Mutating a nanobody against a ParE-like toxin domain

The target is a type II bacterial toxin-antitoxin system ParE-like toxin domain-containing protein.

Target sequence: MVEISVQQMPAFKKAYKKLPRSHQLLVNNAIKAIIEHPQLGEEKKGDLSGIYVYKFKVNHQEFLLAYEWCEVQRLLLALGVHENFYRDLKRQINR

Starting nanobody, numbered sequentially along the chain: DVQLQASGGGSVQAGGSLRLSCVASQNISGSYSMGWYRQVPGSQRERVALISNDKIGYAGSVEGRFTISRDNAKNSIYLQMNNLKPEDSAVYYCRAVFNALYWGQGTQVTVSS

Modelled complex:
């Protein structure tokens, strides 16, 4: 039986903690979705190659969830709205 | 900052074997994951093998031929590559995930038919 490791990067944790609880619950649904169906996100190219971005609504606001995945892992990289999202994501991957 | 040093690449004929090593500058037991990726010029970098919380995953094209392992005492991971094929030719990179994603310098693997 293959178990899936779900890991959260500090940038994801920080963004998640700043959200109101009602938003966190909706983000939790998005996380469950990519755990079960990791192909739901769009695979990115270029500097972000190998990274997937899942877009979902939190009330009237579009949120982006960046992650990597394979058979044994879901790695949550970043969470946010368009204005901050790619900035936070790129800070992690260009170290 | 974490530094990763990959080594062990080289040229080999099809059917041969190579072992790659990657040494980290800090304790790897604290990492979220470590793994090997490869890239052919003009293509995207692809994951070859990954260790995360003692779970191991392989790309389908290498499963059964490659074995990733970890030695925490030596702060190292390894990739044993057996029954090599020309399509395995690429630059191989190790990657570690701590507070960010850290990449090693690549090591070239060339497999001749």
């Amino acid at each position: 039986m293959v178990e899936i490791s779900v890991q959260q990067m500090p940038a994801f944790k920080k963004a998640y903690k700043k959200l109101p609880r009602s938003h966190q619950l909706l983000v939790n649904n998005a996380i469950k979705a990519i755990i079960e169906h990791p192909q739901l996100g769009e695979e990115k190219k270029g500097d972000l190659s190998g990274i997937y971005v899942y877009k979902f609504k939190v009330n009237h606001q579009e949120f982006l969830l960046a992650y990597e995945w394979c058979e044994v892992q879901r790695l949550l990289l970043a969470l946010g709205v368009h204005e901050n999202f790619y900035r936070d994501l790129k800070r992690q991957i260009n170290r | 900052d974490v530094q990763l040093q990959a080594s062990g690449g080289g040229s080999v004929q099809a059917g041969g074997s190579l072992r790659l090593s990657c040494v980290a500058s800090q304790n790897i037991s604290g990492s979220y994951s470590m793994g090997w990726y490869r890239q052919v010029p003009g293509s995207q970098r692809e994951r070859v093998a990954l260790i995360s919380n003692d779970k191991i995953g392989y790309a389908g094209s290498v499963e059964g031929r490659f074995t990733i392992s970890r030695d925490n005492a030596k702060n190292s991971i390894y990739l044993q590559m057996n029954n090599l094929k020309p399509e395995d030719s690429a630059v191989y990179y190790c990657r570690a995930v701590f507070n960010a994603l850290y990449w090693g310098q690549g090591t070239q693997v060339t497999v001749s038919s």

All structures and binding outcomes described here come from computation rather than experiment.

The first trial makes V97→Y in the binder's CDR3, where valine packs against target M9 and L75. In silico, the mutation should sharply lower affinity. No reliable pose emerges, so the cause is uncertain, but a tyrosine ring may be too large for this hydrophobic site. The starting design remains the reference, the best design so far.

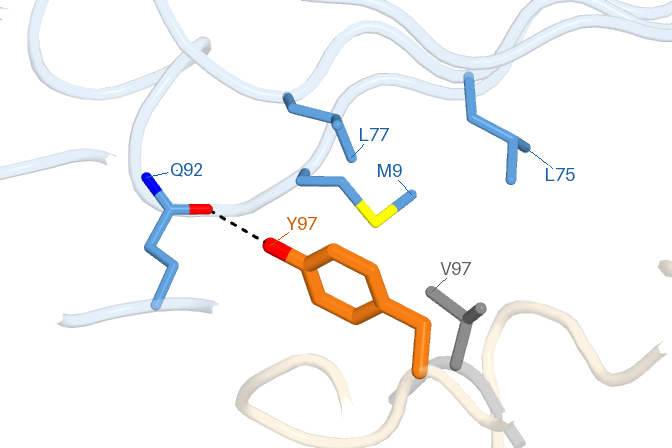
V97→Y beside target M9, L75, L77 and Q92, with the old side chain gray, the new one orange and target residues blue. Only one of the repeated predictions is pictured each time, with dashes for its possible hydrogen bonds; the text counts only contacts that most of the models share.

The second trial makes S52→M in CDR2, where serine hydrogen-bonds to target S5 and Q73. Compared with the reference, it produces much tighter predicted binding. The pose shifts, and methionine lies against target E68, W69, C70 and Q73. Binder Y32 reaches target L75, S33 hydrogen-bonds to target E68, and Y37 meets target S49, although some earlier contacts disappear. The gain may owe as much to this reseating as to methionine itself. The variant becomes the reference.

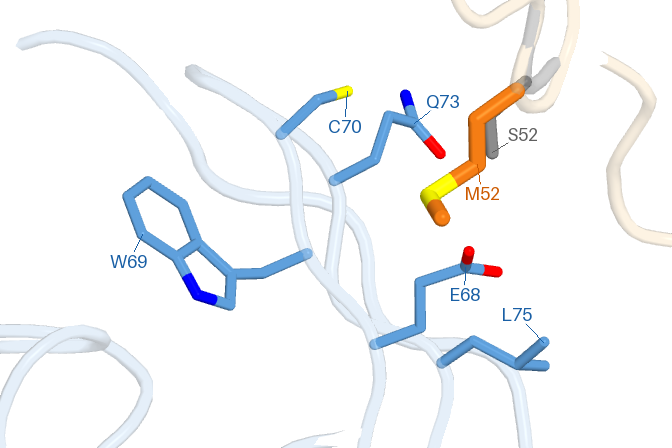
S52→M with target E68, W69, C70, Q73 and L75, the old binder laid onto the new pose.

The third trial combines Y32→K + F98→Y. In CDR1, Y32 rests on target Q7, M9 and L75, while F98 in CDR3 only grazes target M9. The variant's predicted hold on the target is weaker. Lysine keeps M9 and L75 but loses Q7, and the new tyrosine remains peripheral. Replacing a broad ring with a flexible, charged chain may be costly, though the two mutations cannot be separated. Neither is kept.

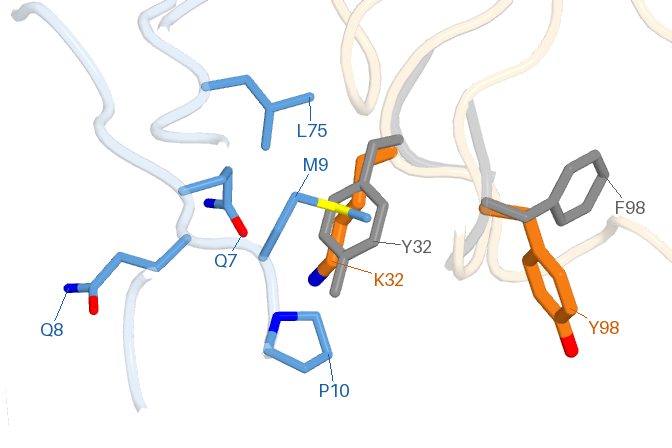
Y32→K + F98→Y with target Q7, M9, P10 and L75.

The fourth trial makes A100→W in CDR3, where alanine touches target Q92 and R95. The predicted consequence for complex formation is negligible. Tryptophan retains only Q92, suggesting that its extra surface finds little to bury against. The reference stands.

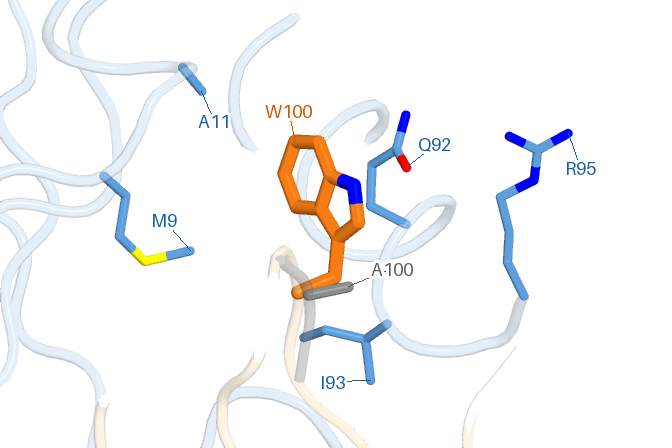
A100→W with target M9, Q92, I93 and R95.

The fifth trial combines L101→M + Y102→I in CDR3, whose original side chains meet target I93 and R95, respectively. In silico, the pair should lower affinity. Methionine reaches target I51 as well as I93, but isoleucine finds no lasting partner. Binder framework residues Y37 and W103 also lose their packing on target S49 and D47. These losses plausibly outweigh the added contact, and the pair is discarded.

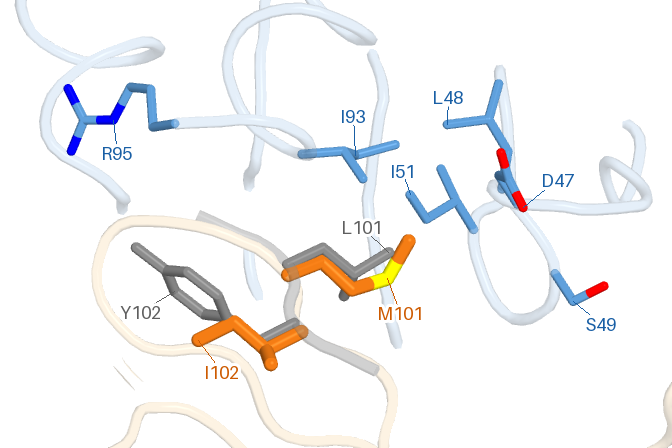
L101→M + Y102→I with target D47, S49, I51, I93 and R95.

The sixth trial combines Y32→K + F98→W, replacing the tyrosine on target Q7, M9 and L75 and the phenylalanine that brushes M9. Predicted binding is much looser than in the reference. Lysine again loses Q7, and tryptophan scarcely reaches M9. Only position 98 differs from the third trial, so tryptophan seems less well tolerated there than tyrosine, for reasons the contacts do not reveal. Neither mutation is retained.

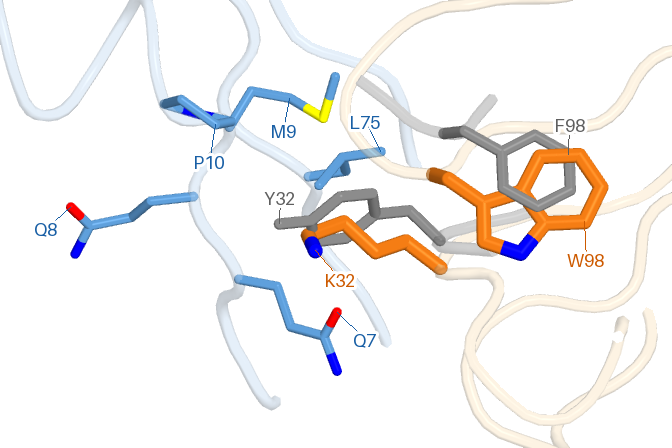
Y32→K + F98→W with target Q7, M9, P10 and L75.

The seventh trial combines K55→H + G57→S in CDR2. Lysine lies against target V72 and Q73, and glycine has no persistent partner. In this variant, the modelled hold is stronger. Histidine packs on target C70 and V72, serine lightly touches C70, and binder M52 gains target R74. A compact ring and a small polar group may suit this turn of the target, although neither can be credited alone. Both enter the reference.

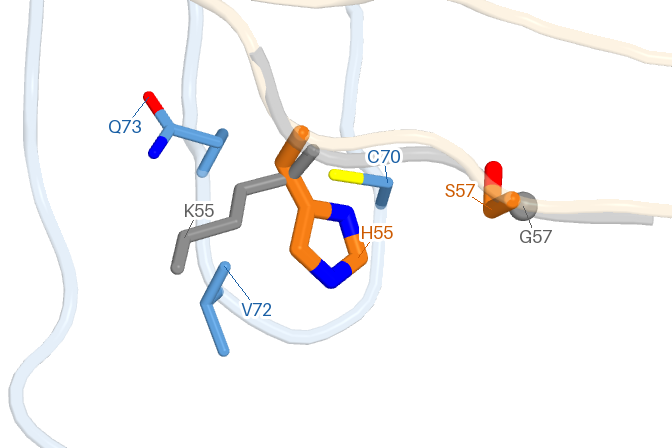
K55→H + G57→S with target C70, V72 and Q73.

The eighth trial makes Y32→I, where the reference tyrosine covers target M9 and L75. The predicted consequence is a large loss. Isoleucine touches Q7 and L75 but leaves M9, and binder M52 loses target R74. Hydrophobicity alone appears insufficient, perhaps because a short, branched chain cannot cover the same surface as a ring. Tyrosine stays.

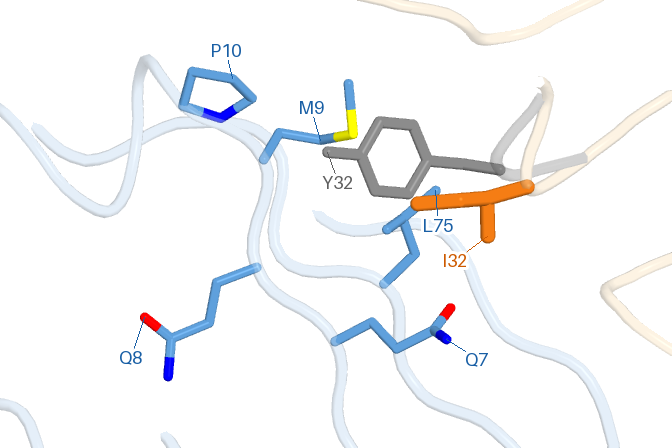
Y32→I with target Q7, M9, P10 and L75.

The ninth trial combines M52→S + V97→I. Methionine contacts target E68, W69, C70, Q73, R74 and L75, while valine now touches only target M9. In silico, the pair should raise affinity. The restored serine keeps only Q73, and binder R47 loses a salt bridge to target E68, but isoleucine spans M9 and L75, and binder S57 settles against target C70. An extra methylene at 97 may fill the site without the bulk of tyrosine, though its effect is not isolated. Methionine's broad contacts seem dispensable in this setting. The variant becomes the reference.

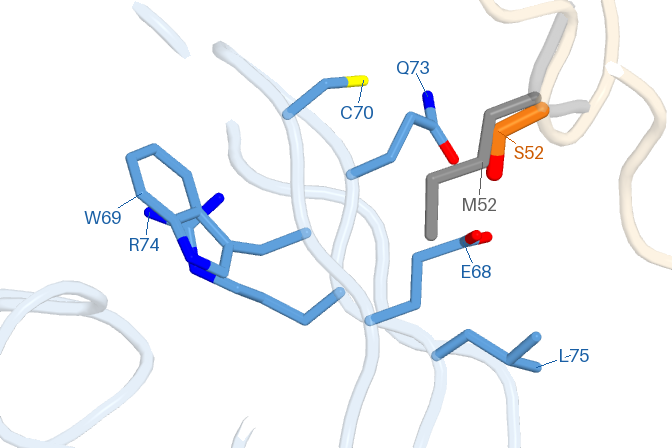
M52→S with target E68, W69, C70, Q73, R74 and L75.

The tenth trial combines S52→Y + N99→M. Serine touches target Q73, and the CDR3 asparagine skims target M9, P10 and Q92. Against the reference, the pair produces looser predicted binding. Tyrosine hydrogen-bonds to target E68 and packs on C70 and Q73, methionine meets P10, and binder N53 loses target Q7. These mostly added contacts do not explain the decline, though a rigid ring may fit at 52 less readily than serine or flexible methionine. Both mutations are dropped.

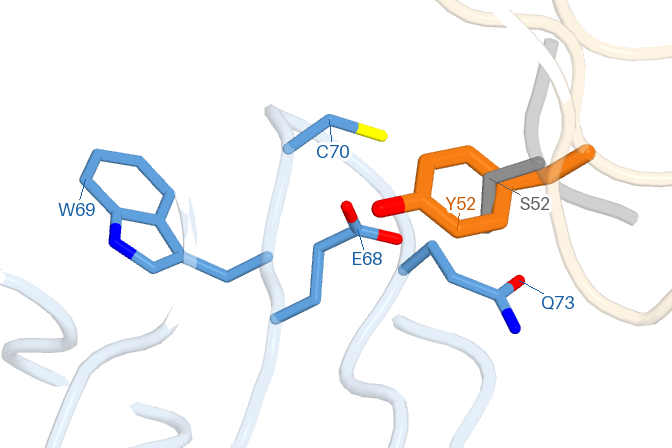
S52→Y with target E68, W69, C70 and Q73.

The eleventh trial combines N99→L + L101→W. Asparagine sits loosely near target M9, P10 and Q92, while leucine packs on target I51 and I93 and makes a backbone hydrogen bond with Q92. The variant's predicted hold is far weaker. The new leucine meets P10, and tryptophan extends to target L77 and L89, but binder A100 and W103 lose target Q92 and D47. The indole may wedge its neighbors away, although N99→L could also contribute. The reference is unchanged.

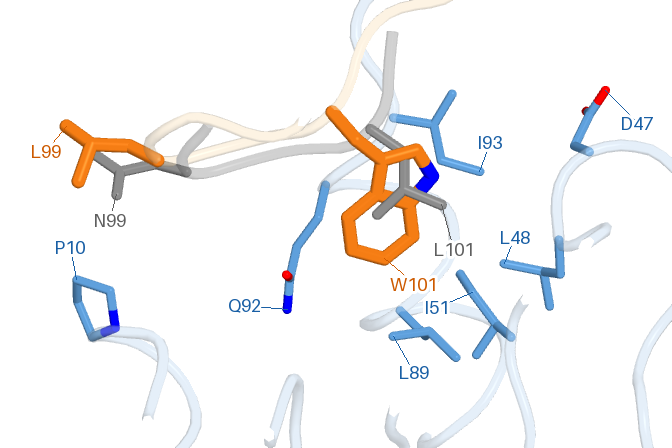
N99→L + L101→W with target P10, D47, I51, L89, Q92 and I93.

The twelfth trial makes N53→T in CDR2, where asparagine rests on target Q7. No appreciable difference in complex formation is predicted. Threonine instead hydrogen-bonds to target Q73, apparently exchanging one modest interaction for another. The mutation is not adopted.

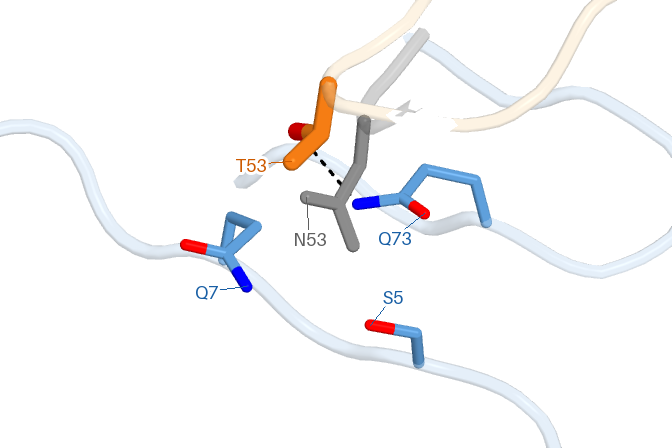
N53→T with target S5, Q7 and Q73.

The thirteenth trial makes L101→D, replacing the leucine against target I51 and I93. In silico, this should greatly lower affinity. The variant cannot be placed on the target with confidence. A likely reason is the cost of burying a carboxylate among hydrophobic side chains, possibly worsened by nearby target D47. Leucine stays.

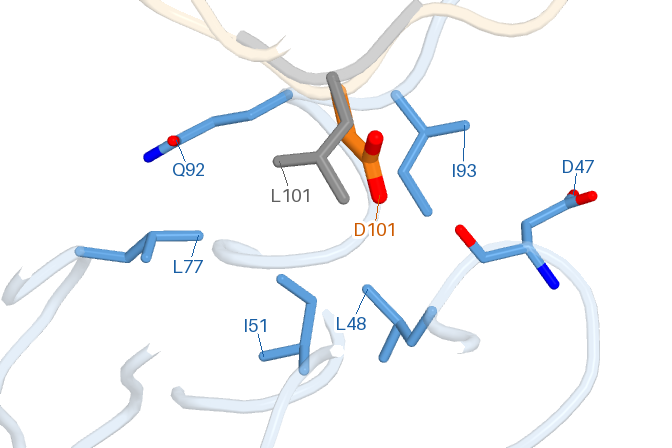
L101→D laid onto the earlier design's pose, with target D47, L48, I51, L77 and I93.

The fourteenth trial makes N99→Q, at the asparagine bordering target M9, P10 and Q92. Predicted binding is essentially equivalent to that of the reference. Glutamine reaches P10, as methionine and leucine did, so that contact seems to be worth little. Asparagine is retained.

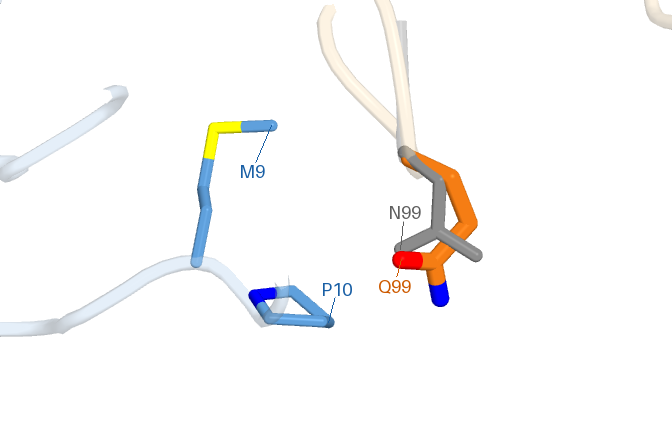
N99→Q with target M9 and P10.

The fifteenth trial makes N53→G, removing the side chain that touches target Q7. The modelled hold is about the same. Glycine makes no sustained contact, and binder W103 loses its packing on target D47. Together with the threonine result, this suggests that position 53 contributes little. The reference stands.

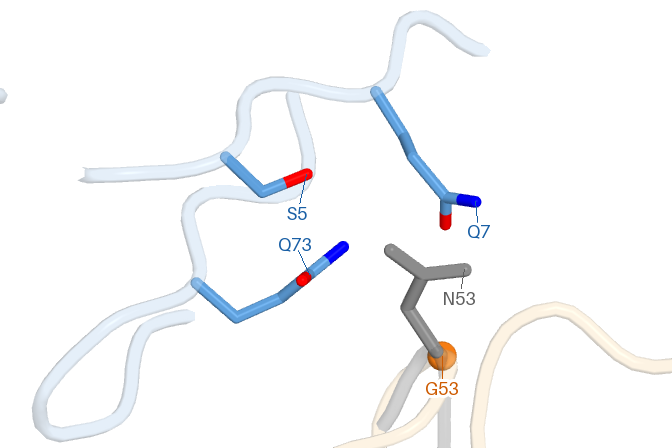
N53→G with target S5, Q7 and Q73.

The sixteenth trial combines L50→Y + I97→P. The CDR2 leucine lies against target E68, and isoleucine against target M9 and L75. The predicted consequence is a large loss, with no dependable pose. Proline may distort the strand entering CDR3, and tyrosine may crowd E68, but their effects cannot be distinguished. Neither is kept.

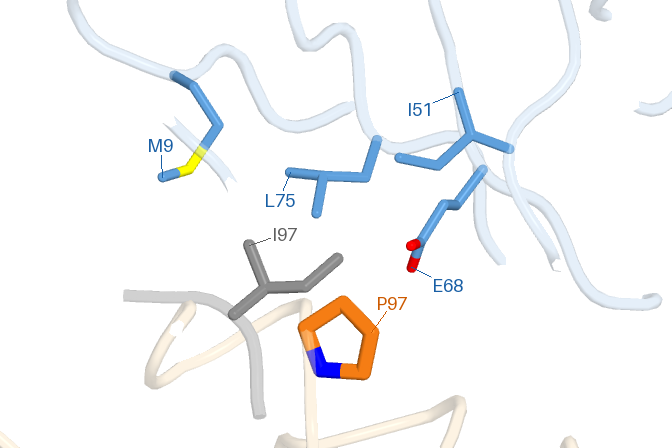
I97→P with target M9, I51, E68 and L75.

The best design is therefore that of the ninth trial, carrying K55→H + G57→S + V97→I, with position 52 back at serine. Its interface is modelled with confidence, and it is predicted to bind far better than the starting design.

Final sequence: DVQLQASGGGSVQAGGSLRLSCVASQNISGSYSMGWYRQVPGSQRERVALISNDHISYAGSVEGRFTISRDNAKNSIYLQMNNLKPEDSAVYYCRAIFNALYWGQGTQVTVSS

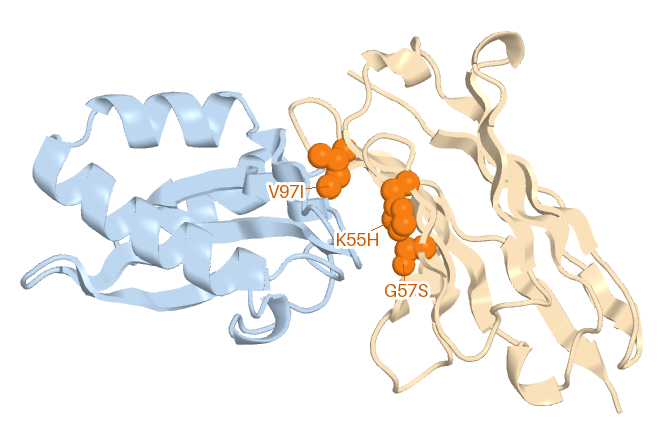
The whole final complex, with the target pale blue, the binder pale orange and side chains that differ from the start as orange spheres.

The predictions favor closely fitted hydrophobic side chains at two sites. Target M9 and L75 are best covered by binder tyrosine at 32 and a branched aliphatic residue at 97, isoleucine in the best design. Target I51 and I93 suit binder L101, whose backbone also pairs with target Q92.

Polar contacts surround these sites, although most were not tested directly. Target E68 takes a salt bridge from binder R95 and a hydrogen bond from S33, while binder Y37 and W103 rest on the target loop from D47 to G50. At target C70 to V72, the predictions favor binder histidine at 55 together with serine at 57, which hydrogen-bonds to target E71. Binder position 52 accommodates serine or methionine depending on context, and the single mutations at 53, 99 and 100 matter little.

The predictions disfavor replacing binder Y32, putting tyrosine at 97 or introducing aspartate at 101. Tryptophan at 98 or 101 and proline at 97 also warrant caution, though each appeared only alongside another mutation. On this target, fit appears to matter more than added bulk or additional contacts.